User: The target is an EscE/YscE/SsaE family type III secretion needle protein co-chaperone from Burkholderiales: MPFKELNAQMQLVDELIPIRDKLQSLLMTNPVLNDQRYRASKVNLEKAMHSIISAADAIGYTPRQDE

The starting binder is an antibody Fv: VH: QVQLVQSGSELKKPGASVKVSCKASGYTFTDYDIHWVRQAPGQGLEWMGWIDTKTGKTTYADDFKGRFVFSLDTSVSTAYLQISSLKAEDTAVYYCARADPALKILDYWGQGTLVTVSS VL: DIVMTQSPLSLPVTPGEPASISCKSSQSVYNKRLHINYLAWYLQKPGQSPQLLIYWANMRYSGVPDRFSGSGSGTDFTLKISRVEAEDVGVYYCKQGFRLYAFGQGTKLEIK

How does it sit?

Reply: Mostly against the target's helices. The structures and binding outcomes here are all computed, not measured, and numbering runs sequentially along each chain. Light-chain CDR-L1 lies along target I17, R20 and D21, while CDR-L2 covers target Q24, L27, M28 and M49. Light-chain Y55 reaches target E46 and H50, and CDR-H3 rests against target H50, I53, S54 and D57. This design is our first parent.

User: Light-chain K32, in CDR-L1, has no lasting contact with the target. Is the binder improved by K32F?

Reply: It appears not; predicted binding stays about the same. Phenylalanine finds no partner either, so the parent stays.

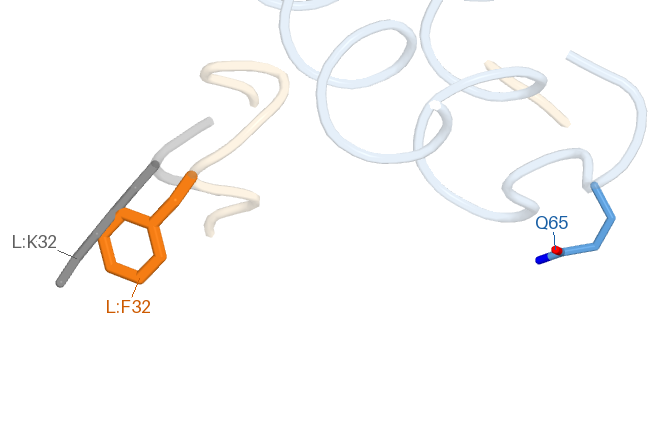
Light-chain K32F near target Q65, with the old side chain gray, the new one orange and target residues blue. In every panel, a dashed line is a polar contact in that particular model; a bond that most other predictions lack is treated as absent in the text.

User: Light-chain Y30, in the same loop, also sits clear of the target. What does Y30N do to affinity?

Reply: It leaves predicted affinity essentially alone. Asparagine stays clear too, suggesting the interface has little use for that ring. The parent is unchanged.

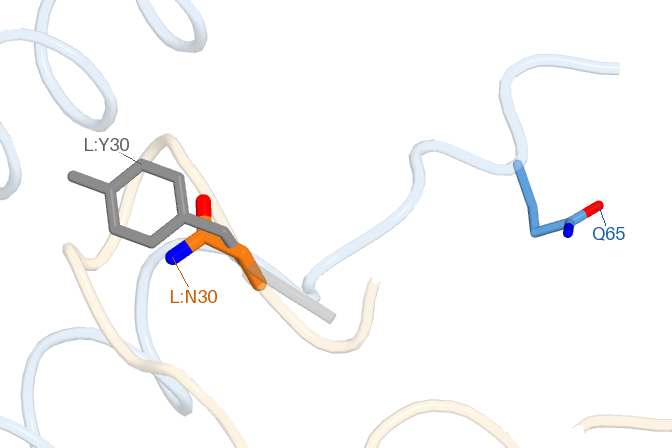
Light-chain Y30N with target Q65.

User: Heavy-chain D33, in CDR-H1, makes no consistent target contact. Would you expect D33Y to help engagement?

Reply: Yes, it is predicted to help, and this variant becomes the parent. Tyrosine doesn't engage the target either, so the contacts don't explain the gain.

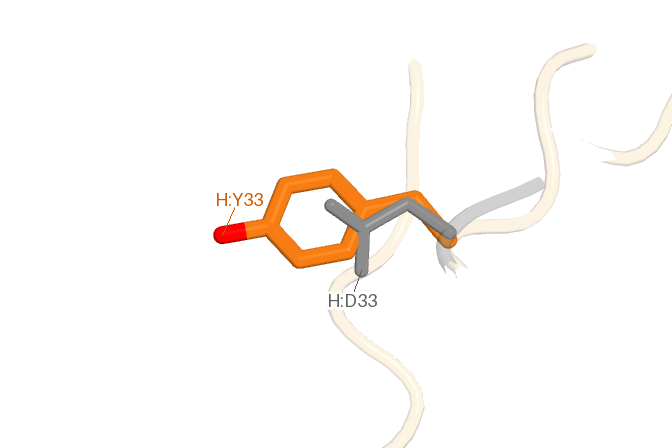
Heavy-chain D33Y, with no target residue close enough to draw.

User: Should I prioritize light-chain K32S+Y55T? K32 is off the interface, while Y55, a framework residue, hydrogen-bonds to target E46 and H50 and leans against the latter.

Reply: No, predicted binding falls, so keep the parent. Neither new residue holds the target, and light-chain H35 loses its hydrogen bond to target D21. Threonine is probably too short to replace tyrosine, though the paired substitutions prevent firm blame.

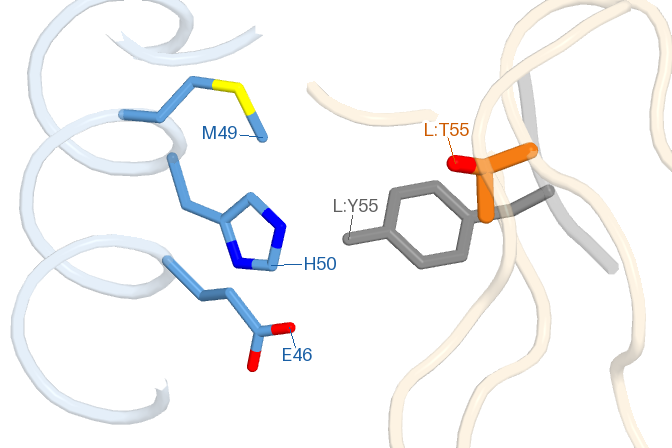
Light-chain Y55T with target E46, M49 and H50.

User: Light-chain H35, in CDR-L1, touches target I17 and D21 and hydrogen-bonds to D21. Is the binder improved by H35F?

Reply: It appears not; predicted binding worsens sharply, and the parent stays. The variant has no reliable modelled placement, so its contacts can't be read. A larger, nonpolar ring may be a poor neighbor for the aspartate.

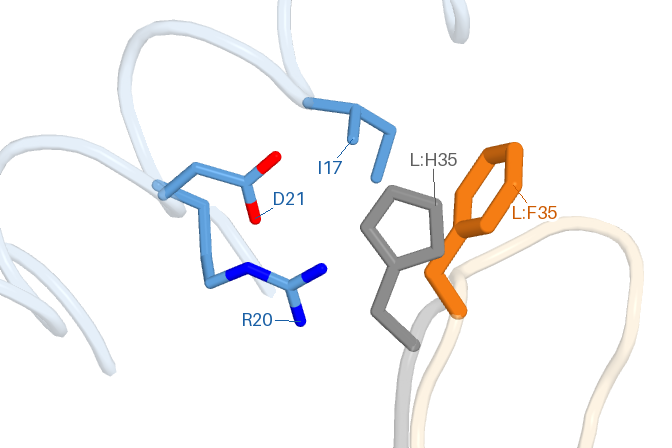
Light-chain H35F with target I17, R20 and D21.

User: What does light-chain H35G, at that same spot beside target I17 and D21, do to affinity?

Reply: It reduces predicted affinity, though less than phenylalanine does. Glycine only grazes target R20, and light-chain L34 slips off target I17. Both replacements suggest that histidine's combination of size and polarity suits this site, and the parent keeps it.

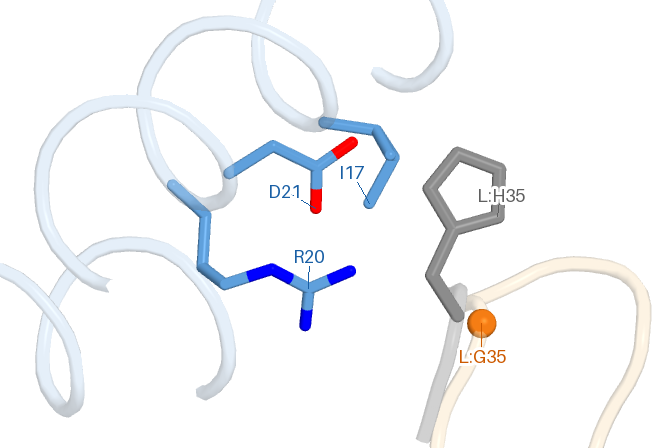
Light-chain H35G with target I17, R20 and D21.

User: Light-chain I36, in CDR-L1, rests against target R20 and I53, and N58, in CDR-L2, against target M28. Would you expect I36V+N58G to help?

Reply: No, the pair is predicted to hinder engagement and is dropped. Both smaller residues merely brush their former partners, and light-chain W56 loses contact with target H50. Looser packing is the likely cost, but the two effects can't be separated.

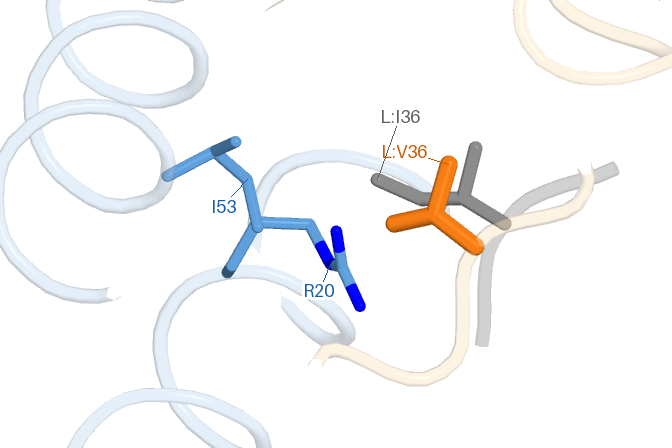
Light-chain I36V with target R20 and I53.

User: In CDR-H3, heavy-chain L103 sits against target H50 and I53, while I105 has no firm contact. Should I prioritize L103I+I105M?

Reply: Yes, predicted binding rises, making this the new parent. Isoleucine keeps the same partners, and methionine just reaches target H50. The nonpolar side chains may fit more snugly around that histidine, though neither substitution can take the credit alone.

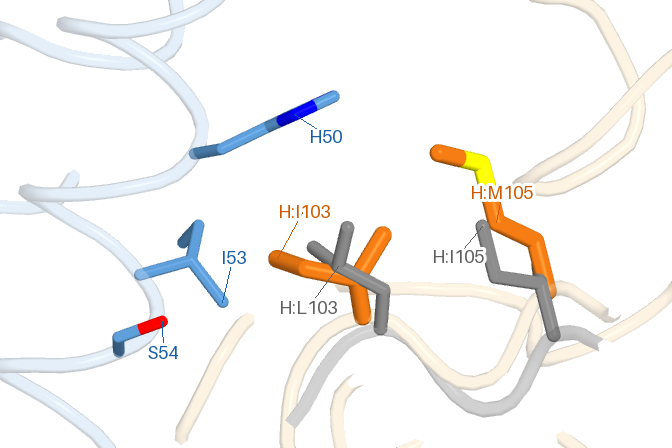
Heavy-chain L103I+I105M with target H50, I53 and S54.

User: Light-chain W56, in CDR-L2, lies across target M49, H50 and I53. Is the binder improved by W56S?

Reply: It appears not; modelled binding weakens, so tryptophan stays. Serine loses those contacts. Light-chain Y55 and M59 pick up contact with target M49, but apparently can't replace a broad ring over this largely hydrophobic patch.

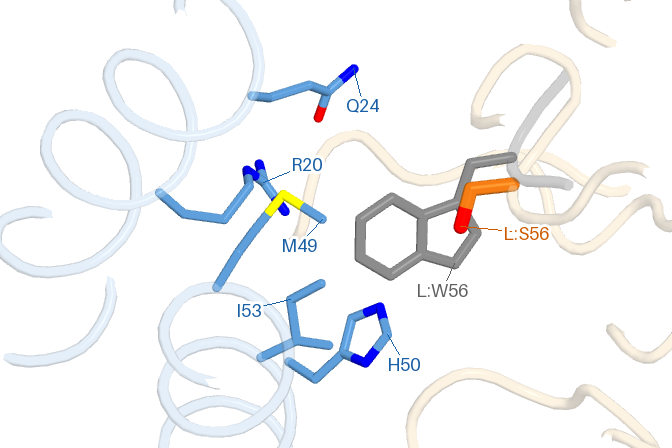
Light-chain W56S with target R20, Q24, M49, H50 and I53.

User: Light-chain R33, in CDR-L1, forms a salt bridge with target D14 in the starting design, but in the current parent only skims target M10, V13, I17 and Y61. What does R33K do to affinity?

Reply: It raises predicted affinity, and the variant becomes the parent. Lysine nestles against target V13, D57 and Y61 and hydrogen-bonds to the backbone of target A56, D57 and I59. Its compact ammonium group probably fits among the carbonyls at this helix end better than arginine's broad, flat tip.

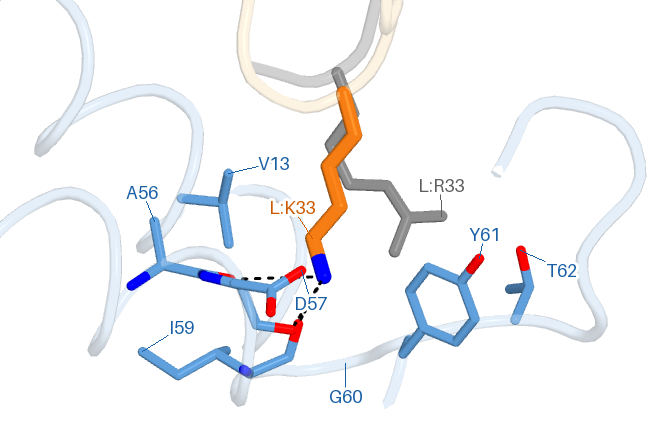
Light-chain R33K with target V13, A56, D57, I59, G60, Y61 and T62.

User: Next door, light-chain L34 contacts target A56 and D57, and its backbone hydrogen-bonds to target R20. Would you expect L34M to help?

Reply: No, it is predicted to hinder engagement severely, so leucine stays. Methionine keeps those interactions and adds target I17 and I53, but light-chain K33 loses its hydrogen bonds to the target backbone. The longer side chain may shift the loop, gaining contact at its neighbor's expense.

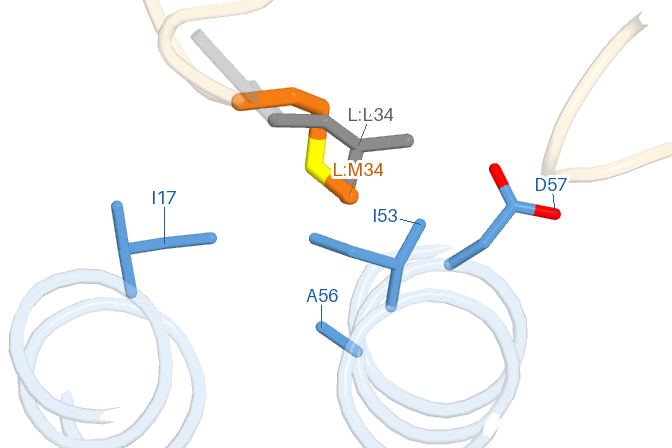
Light-chain L34M with target I17, I53, A56 and D57.

User: Light-chain Y55 now both presses against and hydrogen-bonds to target E46 and H50. Should I prioritize Y55E?

Reply: No, predicted binding falls steeply, and the parent stands. Glutamate keeps only a faint contact with target H50, and light-chain K33 loses hydrogen bonds to target A56 and D57. As with threonine, losing the ring and its reach probably hurts, and a negative charge near target E46 may add repulsion.

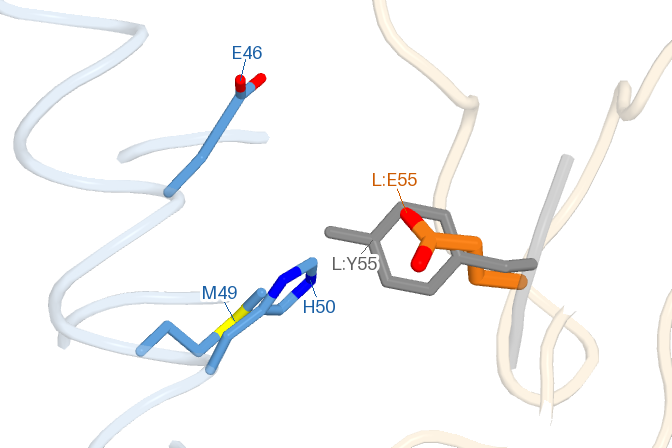
Light-chain Y55E with target E46, M49 and H50.

User: Is the binder improved by light-chain L34H+Y61G? L34 still meets target R20, A56 and D57, while light-chain Y61, in CDR-L2, just brushes target E46.

Reply: It appears not; predicted binding worsens greatly, and neither is kept. Histidine retains the backbone bond to target R20, touches I53 and hydrogen-bonds to D57, while glycine grazes target K42. CDR-H3 shifts toward target H50, losing contacts with I53, S54 and D57. As with methionine, replacing leucine may disturb the wider fit, but the glycine could also be responsible.

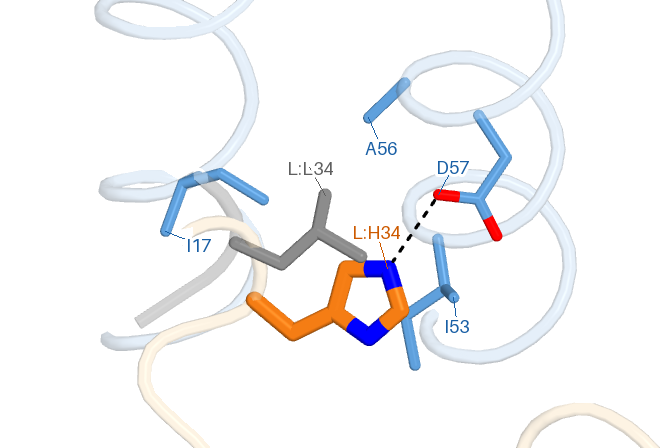
Light-chain L34H with target I17, I53, A56 and D57.

User: Heavy-chain I103 rests against target H50 and I53. What does I103W do to affinity?

Reply: It reduces predicted affinity, so isoleucine remains. Tryptophan stays against target H50 and hydrogen-bonds to its backbone and to target S54, but leaves I53. Heavy-chain A102 also loses target S54, and light-chain Y55 its bond to target E46. The bulky ring probably crowds a site suited to leucine or isoleucine.

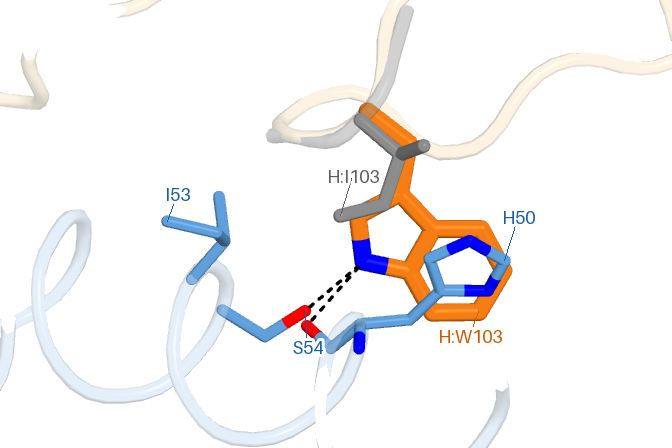
Heavy-chain I103W with target H50, I53 and S54.

User: Light-chain I36 currently leans on target I53. Would you expect I36F to help?

Reply: No, it is predicted to hinder engagement, and the parent stays. Phenylalanine still meets target I53, so the contacts give no clear reason. With the valine-containing variant, it hints that isoleucine's size and shape fit best.

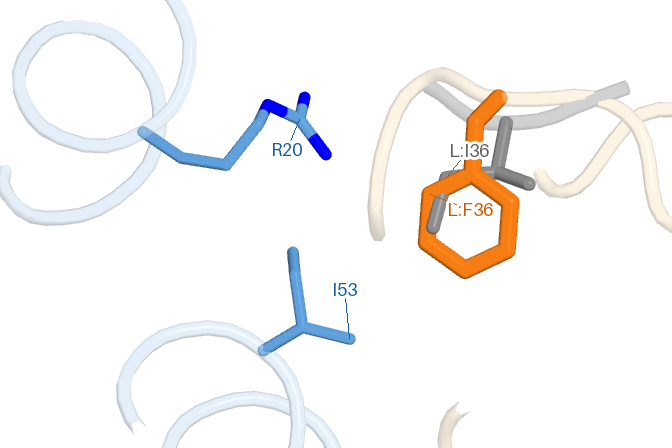
Light-chain I36F with target R20 and I53.

User: Light-chain R60, in CDR-L2, makes only glancing contact with target E46. Should I prioritize R60M?

Reply: There is no particular reason to; predicted binding is about the same, so the parent stays. Methionine grazes the same residue, suggesting the positive charge contributes little.

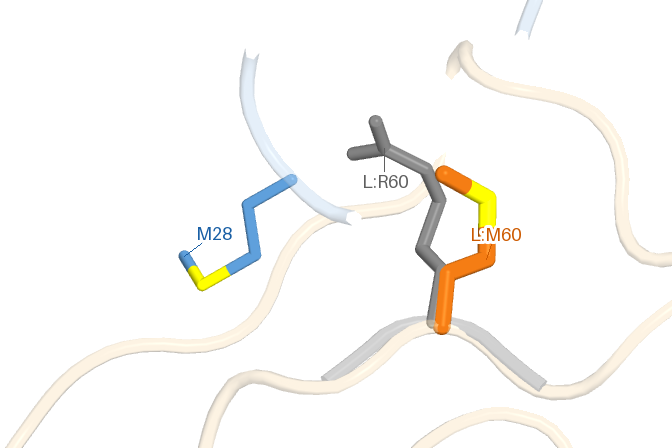
Light-chain R60M with target M28.

User: Which design comes out best overall?

Reply: The one carrying heavy-chain D33Y+L103I+I105M and light-chain R33K. It is predicted to bind far better than the start, with a confidently modelled interface.

Its sequence is: VH: QVQLVQSGSELKKPGASVKVSCKASGYTFTDYYIHWVRQAPGQGLEWMGWIDTKTGKTTYADDFKGRFVFSLDTSVSTAYLQISSLKAEDTAVYYCARADPAIKMLDYWGQGTLVTVSS VL: DIVMTQSPLSLPVTPGEPASISCKSSQSVYNKKLHINYLAWYLQKPGQSPQLLIYWANMRYSGVPDRFSGSGSGTDFTLKISRVEAEDVGVYYCKQGFRLYAFGQGTKLEIK

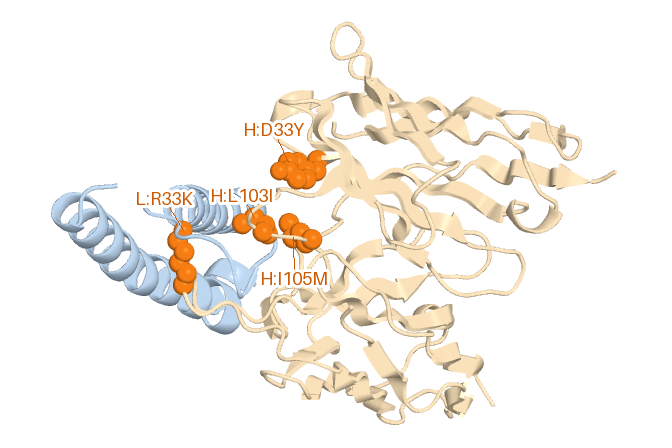
The whole final complex, with the target pale blue, the binder pale orange and side chains that differ from the start as orange spheres.

User: What does this target want from a binder?

Reply: The predictions favor close-fitting cover over target M49, H50 and I53: tryptophan at light-chain 56 and medium-sized aliphatic residues at light-chain 36 and heavy-chain 103, with methionine at heavy-chain 105 as part of the favored pair. Light-chain 55 does best as tyrosine, bridging target E46 and H50. Light-chain N58 and M59 extend the interface toward target Q24 and M28, though neither is varied alone.

In CDR-L1, they favor lysine at light-chain 33 for the target backbone at A56, D57 and I59, leucine at 34 beside it, and histidine at 35 against target I17. Tyrosine at heavy-chain 33 is also favored, without a direct contact to explain it. Light-chain 30, 32 and 60 appear tolerant of the single substitutions tried.

They argue against shrinking the aromatic residues at light-chain 55 and 56, placing an acid beside target E46, or putting large rings at light-chain 36 or heavy-chain 103. Be wary, too, of substitutions that gain contacts while dislodging their neighbors.